Changes to a minibinder against a bacterial thioesterase family protein

Target, a bacterial thioesterase family protein: MRDTVHQPGDHPFDQATRVSVHDGRRSGQTSDGYRAFVGPFGGVTAATILRALVEHPDIAGDPLAFTVNFCAPITAGAFDLDLRLVKANRSTQHWSVELTQDQVGVAASATAVFAQRRHTWSHQPAGLPDTTLFADTPVYPDRSAAPWIGQFEFRFTDGEPDFGRGPHDEPASAHSKVWIANAVPRPIDAISLSAIADAFFARIFHVRGELVPIGTVSMTTYFHADAADLKELNATAVLGVADAKIFHKSYGDQTGELWSASGRLLATTHQIAYFKA

Starting minibinder: GDDDDDDDWGGFSREQMIEFFLMALPFYLNKFRKDADKMSEEERKFVIEKIIKAYNYLVKKGVDLQ

Predicted starting complex, target first:
């Protein structure tokens, strides 16, 4: 794995997710470039937590399952990361992480499972959805709605949102297919994949055709590729497929799938978000 | 719909709502400036209503809009 935490001028994503270790204590910081409509973009918070785990000297294996609960708003500035190895098995490790700030207490709590994957029978029953090629798909032009959006390049092959439409007519589809890449090209790794898992426009924006205050409450990502797979793939873009099943009493869900252009399912994710509409 | 809630993470604080409208206002202004000629009357009305709502909220909360 490349060591990006020690070099000046690193990619904006690596700068935003940098974890510092001082006297055995781990810390990170919010980044103005990854600010969402309200607070930090949840994906960059998740990625910072995951980076702290990936860089921990006792870590073994690669991410398998990762859940972040966004317990309270994260204020701009520094935060502390408290990592705890819950259980180490022969080929898996279970970790917990708390993200804290002095004036907030616990702002996020996370669990992660790391696995040393074995060569076994493999089968992927899911197939890549129909899509236009990345190179043939136009860039979505409205990248200035929030800072974090400007850190990515989006190319919708289906379900591009129309923010001028509004909720006047029947609600639109919650479904979208979108190529997602860093605006400054960067090879995909597990840390960036955990951020990209949240790098969808909120489903309620698609359905209502408007910007709505929204915040992720809980997000789980399952990883289906290890570091060797991602290095061999050497991709800078993934196809994101997202949908929602329900918006009810201030909460809505979002499912997500992240695919390589070659048809490999790299990650699946599910979250619940609070909205005010 | 009143957007003026001061809740914890299960709702949005005044600071969070101010942050939202500080981003939504320029977004809708830019959309109107770029696309007004291509919008239907209904779409223009919707976008104008969003601009007015964002502006009024920010003024009500004492935000300097420049």
């Amino acid at each position: 794995m490349r060591d990006t935490v020690h070099q000046p001028g690193d990619h904006p994503f690596d700068q935003a997710t940098r974890v510092s270790v001082h006297d055995g204590r781990r810390s990170g910081q919010t980044s103005d470039g990854y600010r969402a409509f309200v607070g930090p973009f949840g994906g960059v918070t998740a990625a910072t937590i995951l980076r702290a785990l990936v860089e921990h000297p006792d870590i073994a294996g690669d991410p398998l399952a990762f859940t972040v609960n966004f317990c309270a708003p994260i204020t701009a500035g520094a935060f502390d990361l408290d990592l705890r190895l819950v259980k180490a098995n022969r080929s898996t490790q279970h970790w917990s992480v708390e993200l804290t700030q002095d004036q907030v207490g616990v702002a996020a709590s996370a669990t992660a499972v790391f696995a040393q994957r074995r060569h076994t029978w493999s089968h992927q029953p899911a197939g890549l959805p129909d899509t236009t090629l990345f190179a043939d798909t136009p860039v979505y032009p409205d990248r200035s709605a929030a800072p974090w959006i400007g850190q990515f390049e989006f190319r919708f092959t289906d379900g591009e949102p129309d923010f001028g439409r509004g909720p006047h007519d029947e609600p639109a589809s919650a479904h979208s297919k979108v190529w997602i890449a860093n605006a400054v090209p960067r090879p995909i790794d597990a840390i960036s994949l955990s951020a990209i898992a949240d790098a969808f426009f909120a489903r309620i924006f698609h359905v209502r055709g408007e910007l709505v205050p929204i915040g992720t409450v809980s997000m789980t990502t399952y990883f289906h590729a290890d570091a060797a797979d991602l290095k061999e793939l050497n991709a800078t873009a993934v196809l994101g497929v997202a949908d929602a099943k329900i918006f009810h009493k201030s909460y809505g869900d979002q499912t997500g799938e992240l695919w390589s252009a070659s048809g490999r399912l790299l990650a699946t994710t599910h979250q619940i978000a609070y909205f005010k509409a | 719909g009143d957007d003026d809630d001061d809740d914890d993470w299960g709702g949005f604080s005044r600071e969070q709502m101010i942050e939202f409208f500080l981003m939504a206002l320029p977004f809708y202004l830019n959309k109107f400036r770029k696309d007004a000629d291509k919008m239907s009357e209904e779409e223009r009305k919707f976008v104008i209503e969003k601009i007015i709502k964002a502006y009024n909220y920010l003024v009500k909360k004492g935000v300097d809009l420049q």

Each effect reported here rests on a computed assessment of a predicted interface, so neither structures nor outcomes are measured.

1. Q: The starting binder is the first incumbent, the design to beat. What happens when it takes Met17Tyr and Tyr28Leu in helix 1 and Glu43Thr in helix 2? A: Predicted binding is greatly reduced. In the incumbent, Met17 rests on target Pro213, and Tyr28 lies against target Leu211 and hydrogen bonds to its backbone. A leucine side chain cannot make that bond, a loss that may outweigh removing Glu43's negative charge from beside target Asp162. The design cannot be placed reliably, so its own contacts are unknown.

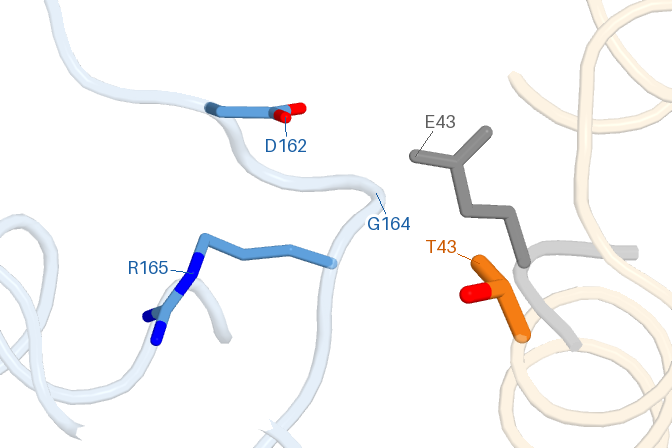
Glu43Thr near target Asp162, Gly164 and Arg165, with the old side chain gray, the new one orange and target residues blue. The close-ups each come from a single predicted structure, whose polar contacts are dashed; the text follows the consensus of the predictions, so the two can differ.

2. Q: How does the binder fare with Gly10Leu in its N-terminal loop, Glu19Trp and Phe20Val in helix 1, and Lys50Tyr in helix 2? A: Its predicted binding is reduced. Leu10 gains contact with target Tyr274, and Tyr50 bonds to the target's Leu211 backbone. However, the salt bridges from Glu19 to target Arg35 and Lys50 to target Glu210 disappear, and Val20 misses target Leu211 and Val212, which the larger phenylalanine reaches. These losses probably outweigh the gains.

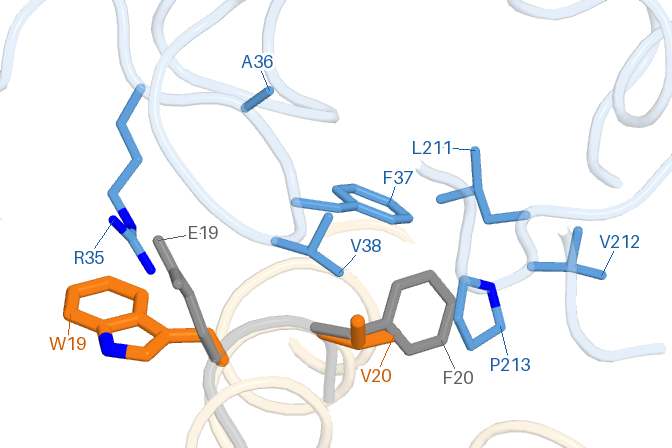
Phe20Val and Glu19Trp with target Arg35, Phe37, Leu211 and Pro213.

3. Q: What follows from Trp9Phe in the loop with Glu19Tyr, Ala24Trp and Phe27Arg in helix 1? A: A large reduction in predicted binding follows. Tyr19 offers target Arg35 a hydrogen bond in place of a salt bridge, and bulky Trp24 only grazes target Leu211. Arg27 pairs with target Asp142 but brings a charge against the target's nonpolar Phe163 and Leu211. Any of these could offset Phe9's new contact with target Pro213.

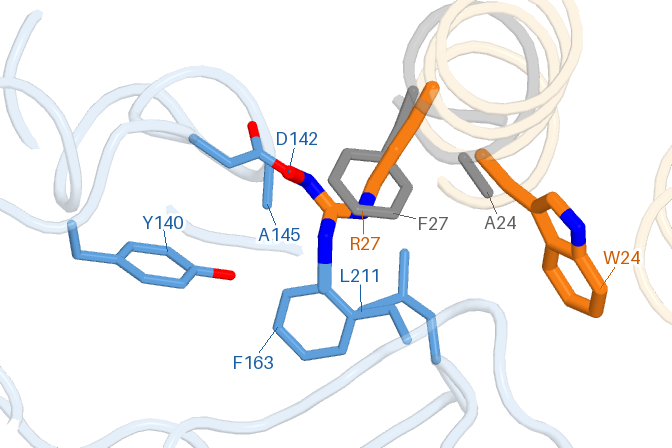
Phe27Arg and Ala24Trp with target Asp142, Phe163 and Leu211.

4. Q: What is the effect of Phe12Arg in the loop, Phe20Asp in helix 1 and Phe46Ile in helix 2? A: Predicted binding is sharply reduced, and no dependable complex emerges. The incumbent's Phe12 nestles among target Val38, Pro213, Ile214, Tyr274 and Lys276, while Phe20 covers target Phe37 and Leu211 through Pro213. Charged replacements probably suit this largely nonpolar surface poorly, though removing Phe46's ring from the target loop around Gly166 may also count.

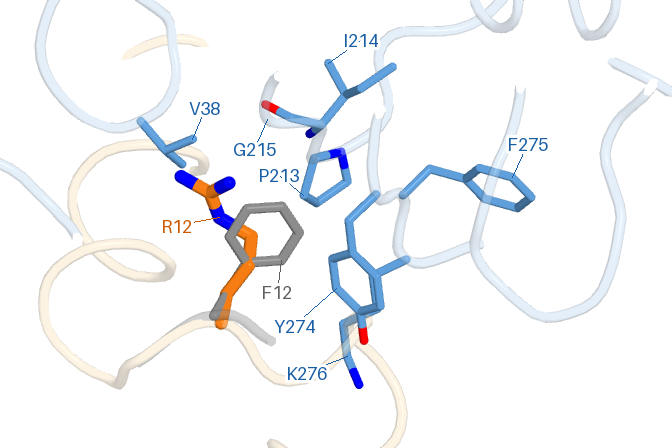
Phe12Arg, overlaid on the incumbent's pose, among target Val38, Pro213, Ile214 and Tyr274.

5. Q: Where do the loop changes Asp2Glu and Asp3Trp, with Tyr28Leu in helix 1, leave the binder? A: They leave it with reduced predicted binding. Trp3 finds target Pro213 and Lys276, but Leu28 keeps neither the tyrosine's packing against target Leu211 nor its hydrogen bond. Since neither aspartate has a lasting contact to lose, position 28 is the likeliest cause, although it is not changed alone.

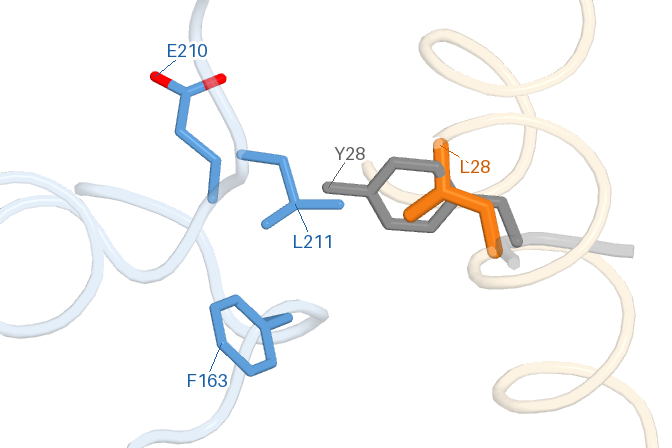
Tyr28Leu beside target Phe163, Glu210 and Leu211.

6. Q: Suppose the loop takes Asp3Tyr and Trp9Phe, and helix 1 takes Phe20Leu and Lys31Asn. What results? A: Predicted binding is reduced by a wide margin. The changes remove Phe20's ring from between target Phe37 and Pro213, and Lys31's long chain from target Phe163 and Gly164. Nonpolar character alone may be insufficient at position 20, but the binder's placement is too uncertain to assign a cause.

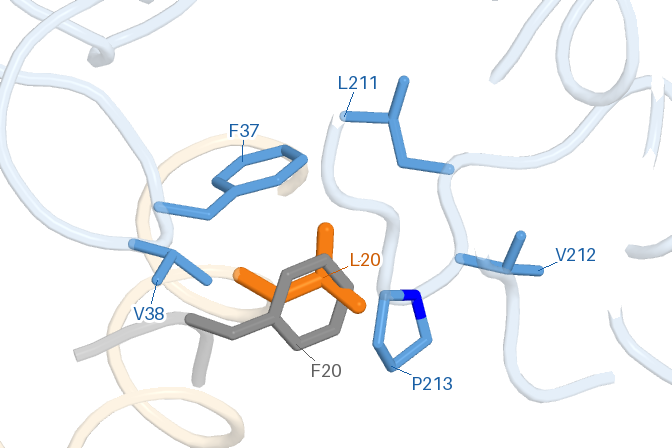
Phe20Leu with target Phe37, Val38, Leu211 and Pro213.

7. Q: What do Met23Thr and Pro26Glu in helix 1 do alongside Glu43Lys and Phe46Asn in helix 2? A: Predicted binding is improved, and this design becomes the incumbent. Lys43 turns a like-charge encounter with target Asp162 into a salt bridge. Asn46 hydrogen bonds to the backbone of target Gly164, where phenylalanine only packs, and Lys50 gains backbone bonds to target Phe163 and Arg165. Polar groups seem to suit this glycine-rich loop's accessible backbone. Thr23 touches less of the target than methionine, and Glu26 makes no lasting contact, though replacing proline may steady the helix. No single change can claim the gain.

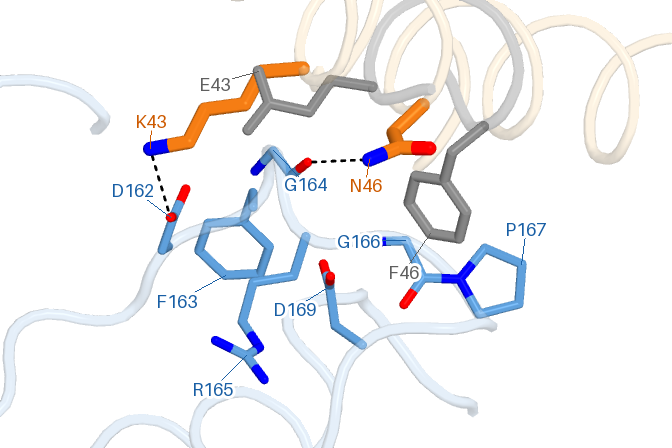
Phe46Asn and Glu43Lys along target Asp162, Gly164, Arg165 and Gly166.

8. Q: How does the new incumbent respond to Asp2Asn and Asp3Ser in the loop with Lys43Ile and Lys50Ser in helix 2? A: Predicted binding is reduced. Ile43 still touches target Gly164 but cannot pair with target Asp162. Ser50 appears too short to replace the lysine's bonds to the target backbone at Phe163, Arg165 and Gly209. Positions 2 and 3 remain unengaged, which points toward the lost lysines.

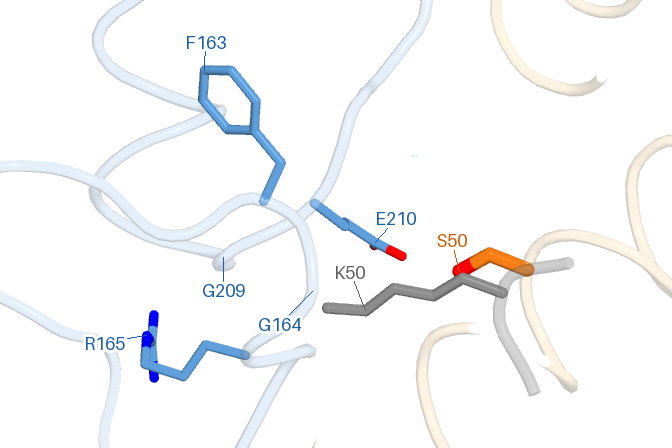
Lys50Ser with target Phe163, Arg165, Gly209 and Glu210.

9. Q: What comes of Phe27His, Lys31Leu and Lys34Tyr, all in helix 1? A: The design improves predicted binding and takes over as incumbent. His27 keeps a ring against target Phe163 and Leu211 while trading target Asp142 and Ala145 for Arg143 and Ser144. Leu31 gives up a salt bridge to target Asp142 but provides a nonpolar neighbor for target Phe163. Tyr34 lies against target Arg143, whereas the lysine hardly reaches the target. Together they plausibly fit this face of the helix more closely to the target's loops.

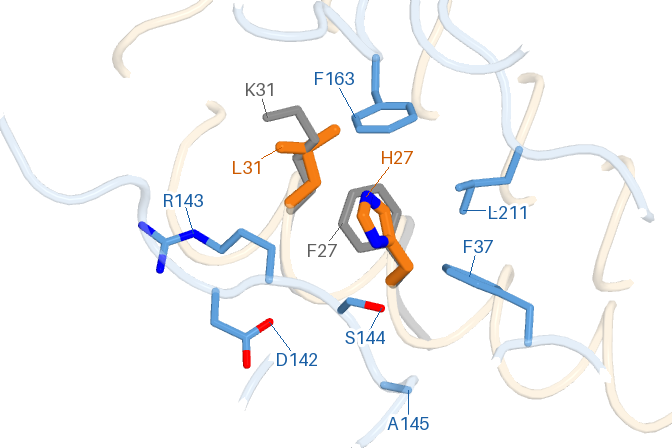
Phe27His and Lys31Leu with target Asp142, Arg143, Phe163 and Leu211.

10. Q: How do Gly1Ser at the N-terminus and Ala54His and Val59Lys in helix 2 affect the binder? A: Predicted binding is essentially unchanged, so the incumbent stays. None of these positions holds on to the target before or after. The salt bridge from binder Lys53 to target Glu210 disappears, suggesting that it is dispensable.

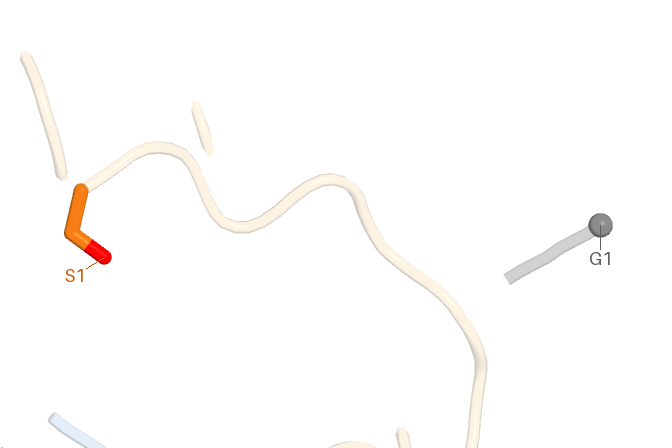
Gly1Ser, with the incumbent overlaid on the new pose and no target residue near enough to draw.

11. Q: What happens with Asp4Ala in the loop, Phe20Gln in helix 1, and Asn46Glu and Lys50Arg in helix 2? A: Predicted binding is strongly reduced. Gln20 gains a bond to the target's Ile214 backbone but loses the ring's contacts with target Leu211 and Val212. Glu46 lacks asparagine's donor group and its bond to target Gly164. Arg50 preserves the lysine's backbone bonds, so positions 20 and 46 are the stronger suspects.

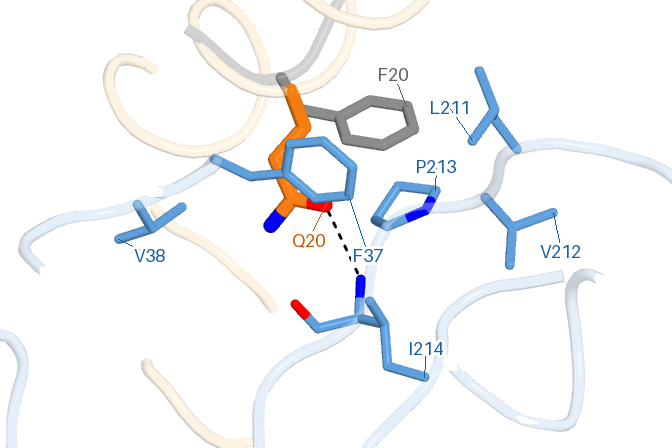
Phe20Gln with target Phe37, Leu211, Val212 and Ile214.

12. Q: How does a design with Gln16Glu in helix 1 and Lys50Gln and Tyr57Phe in helix 2 compare? A: It leaves predicted binding about unchanged and is not kept. Glu16 touches target Val38 and Pro73 just as glutamine does, and position 57 stays off the interface. Gln50 exchanges the lysine's backbone bonds for a hydrogen bond to target Glu210, while Asn46 gains one to the target's Arg165 backbone. These new bonds may compensate.

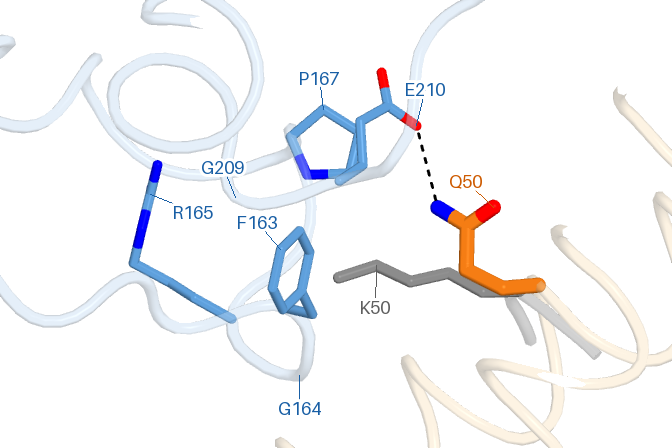
Lys50Gln with target Phe163, Arg165, Gly209 and Glu210.

13. Q: What if Gln16Glu and Lys50Gln come with the loop change Trp9Glu instead? A: Again predicted binding is roughly unchanged, and the incumbent stands. Glu16 and Gln50 repeat their contacts from design 12. Trp9 has no lasting target partner and Glu9 merely brushes target Lys276, which may explain why such different side chains are tolerated.

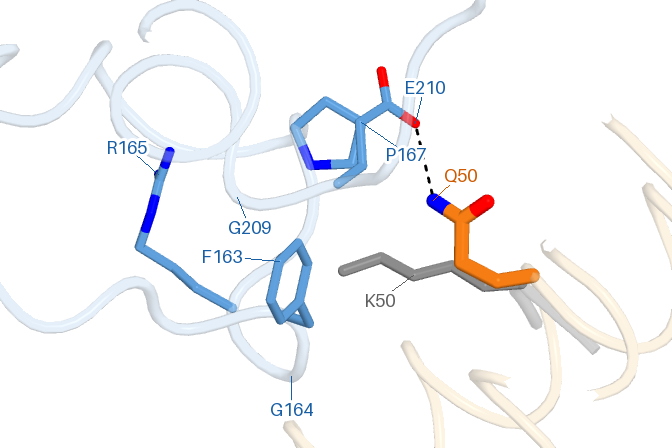
Lys50Gln in this design, near target Gly164, Arg165 and Glu210.

14. Q: What is the result of Asn30Gln and Asp35Lys in helix 1 with Lys43Asn in helix 2? A: The result is much reduced predicted binding. In the incumbent, Asn30 bonds to the backbone of target Arg143 and Asp35 pairs with its charge. The longer Gln30 and positive Lys35 do neither, and Tyr34 loses that arginine too. Neutral Asn43 also forfeits the salt bridge to target Asp162, so both helices probably lose an anchor.

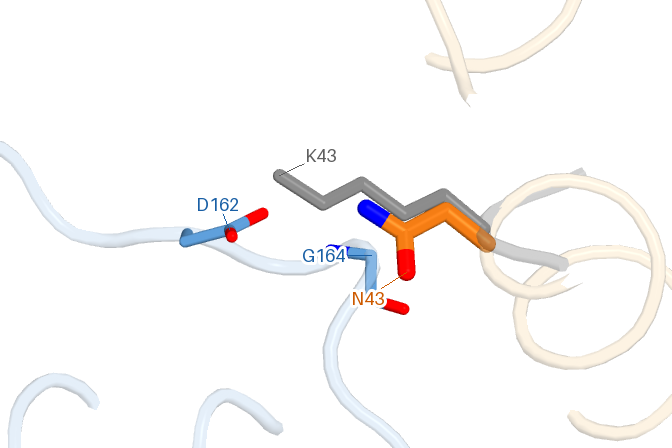
Lys43Asn beside target Asp162 and Gly164.

15. Q: How do Asp4Glu in the loop, Ala24Trp in helix 1 and Lys43Arg in helix 2 fare? A: They reduce predicted binding. Arg43 keeps the bridge to target Asp162 and adds one to target Asp169, but approaches the target's positive Arg165. Trp24 touches target Leu211, as alanine does, while Tyr28 shifts from that residue to target Phe163. Crowding by tryptophan could be responsible, as could charge repulsion; Tyr28 also reaches target Phe163 in some designs that retain Ala24.

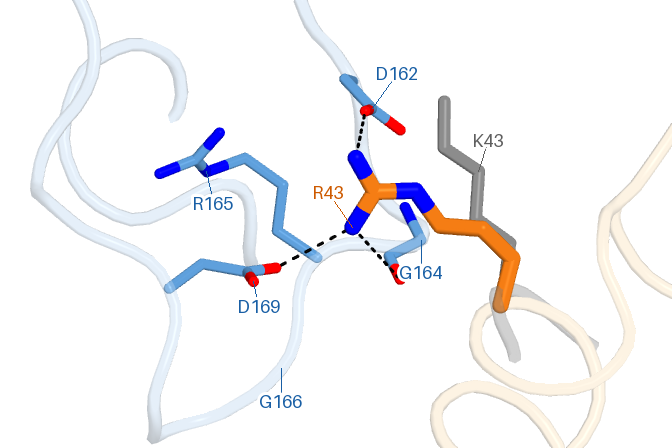
Lys43Arg with target Asp162, Arg165 and Asp169.

16. Q: What do Tyr28Phe and Asn30Tyr in helix 1 bring when joined by Lys50Thr in helix 2? A: Predicted binding is greatly reduced. Lacking a hydroxyl, Phe28 cannot bond to the target's Leu211 backbone and settles on target Phe163. Tyr30 only skims target Arg143, and short Thr50 finds no substitute for the lysine's bonds. Each change removes hydrogen bonding to the target backbone, and the losses probably add up.

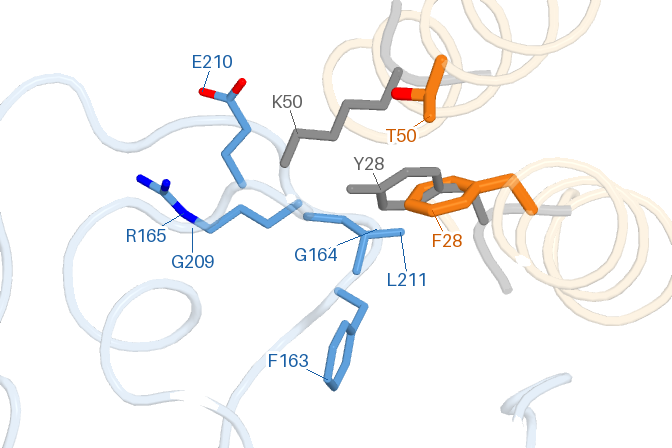
Tyr28Phe and Lys50Thr with target Phe163, Arg165, Gly209 and Leu211.

The best overall is design 9, whose predicted binding is greatly improved over the start. It carries Met23Thr, Pro26Glu, Glu43Lys and Phe46Asn from design 7, plus Phe27His, Lys31Leu and Lys34Tyr, and its interface is predicted with confidence.

Final binder: GDDDDDDDWGGFSREQMIEFFLTALEHYLNLFRYDADKMSEEKRKNVIEKIIKAYNYLVKKGVDLQ

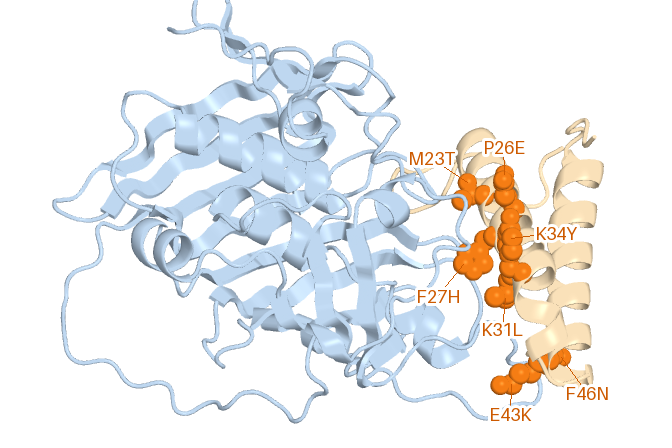
The final complex, with the target pale blue, the binder pale orange and side chains that differ from the start as orange spheres.

Because the changes come in groups, preferences at single positions are inferences. The predictions favor an aromatic center on the binder: Phe12 and Phe20 over the target's nonpolar patch around Phe37, Val38 and Pro213, and Tyr28 bonding to the target's Leu211 backbone. Beside it they favor a small residue at 24, with His27 and Leu31 against target Phe163.

Around that center, they favor polar side chains of matching charge and reach: Glu19 for target Arg35, Asn30 and Asp35 with Tyr34 for target Arg143, Lys43 for target Asp162, and Asn46 for the target's Gly164 backbone. Position 50 suits a long hydrogen bond donor such as lysine or glutamine. Predicted binding suffers in designs that replace Phe20 or Tyr28, put a charge at 12 or 27, place tryptophan at 19 or 24, shorten 50 to serine or threonine, or disturb the partners of target Arg143 and Asp162.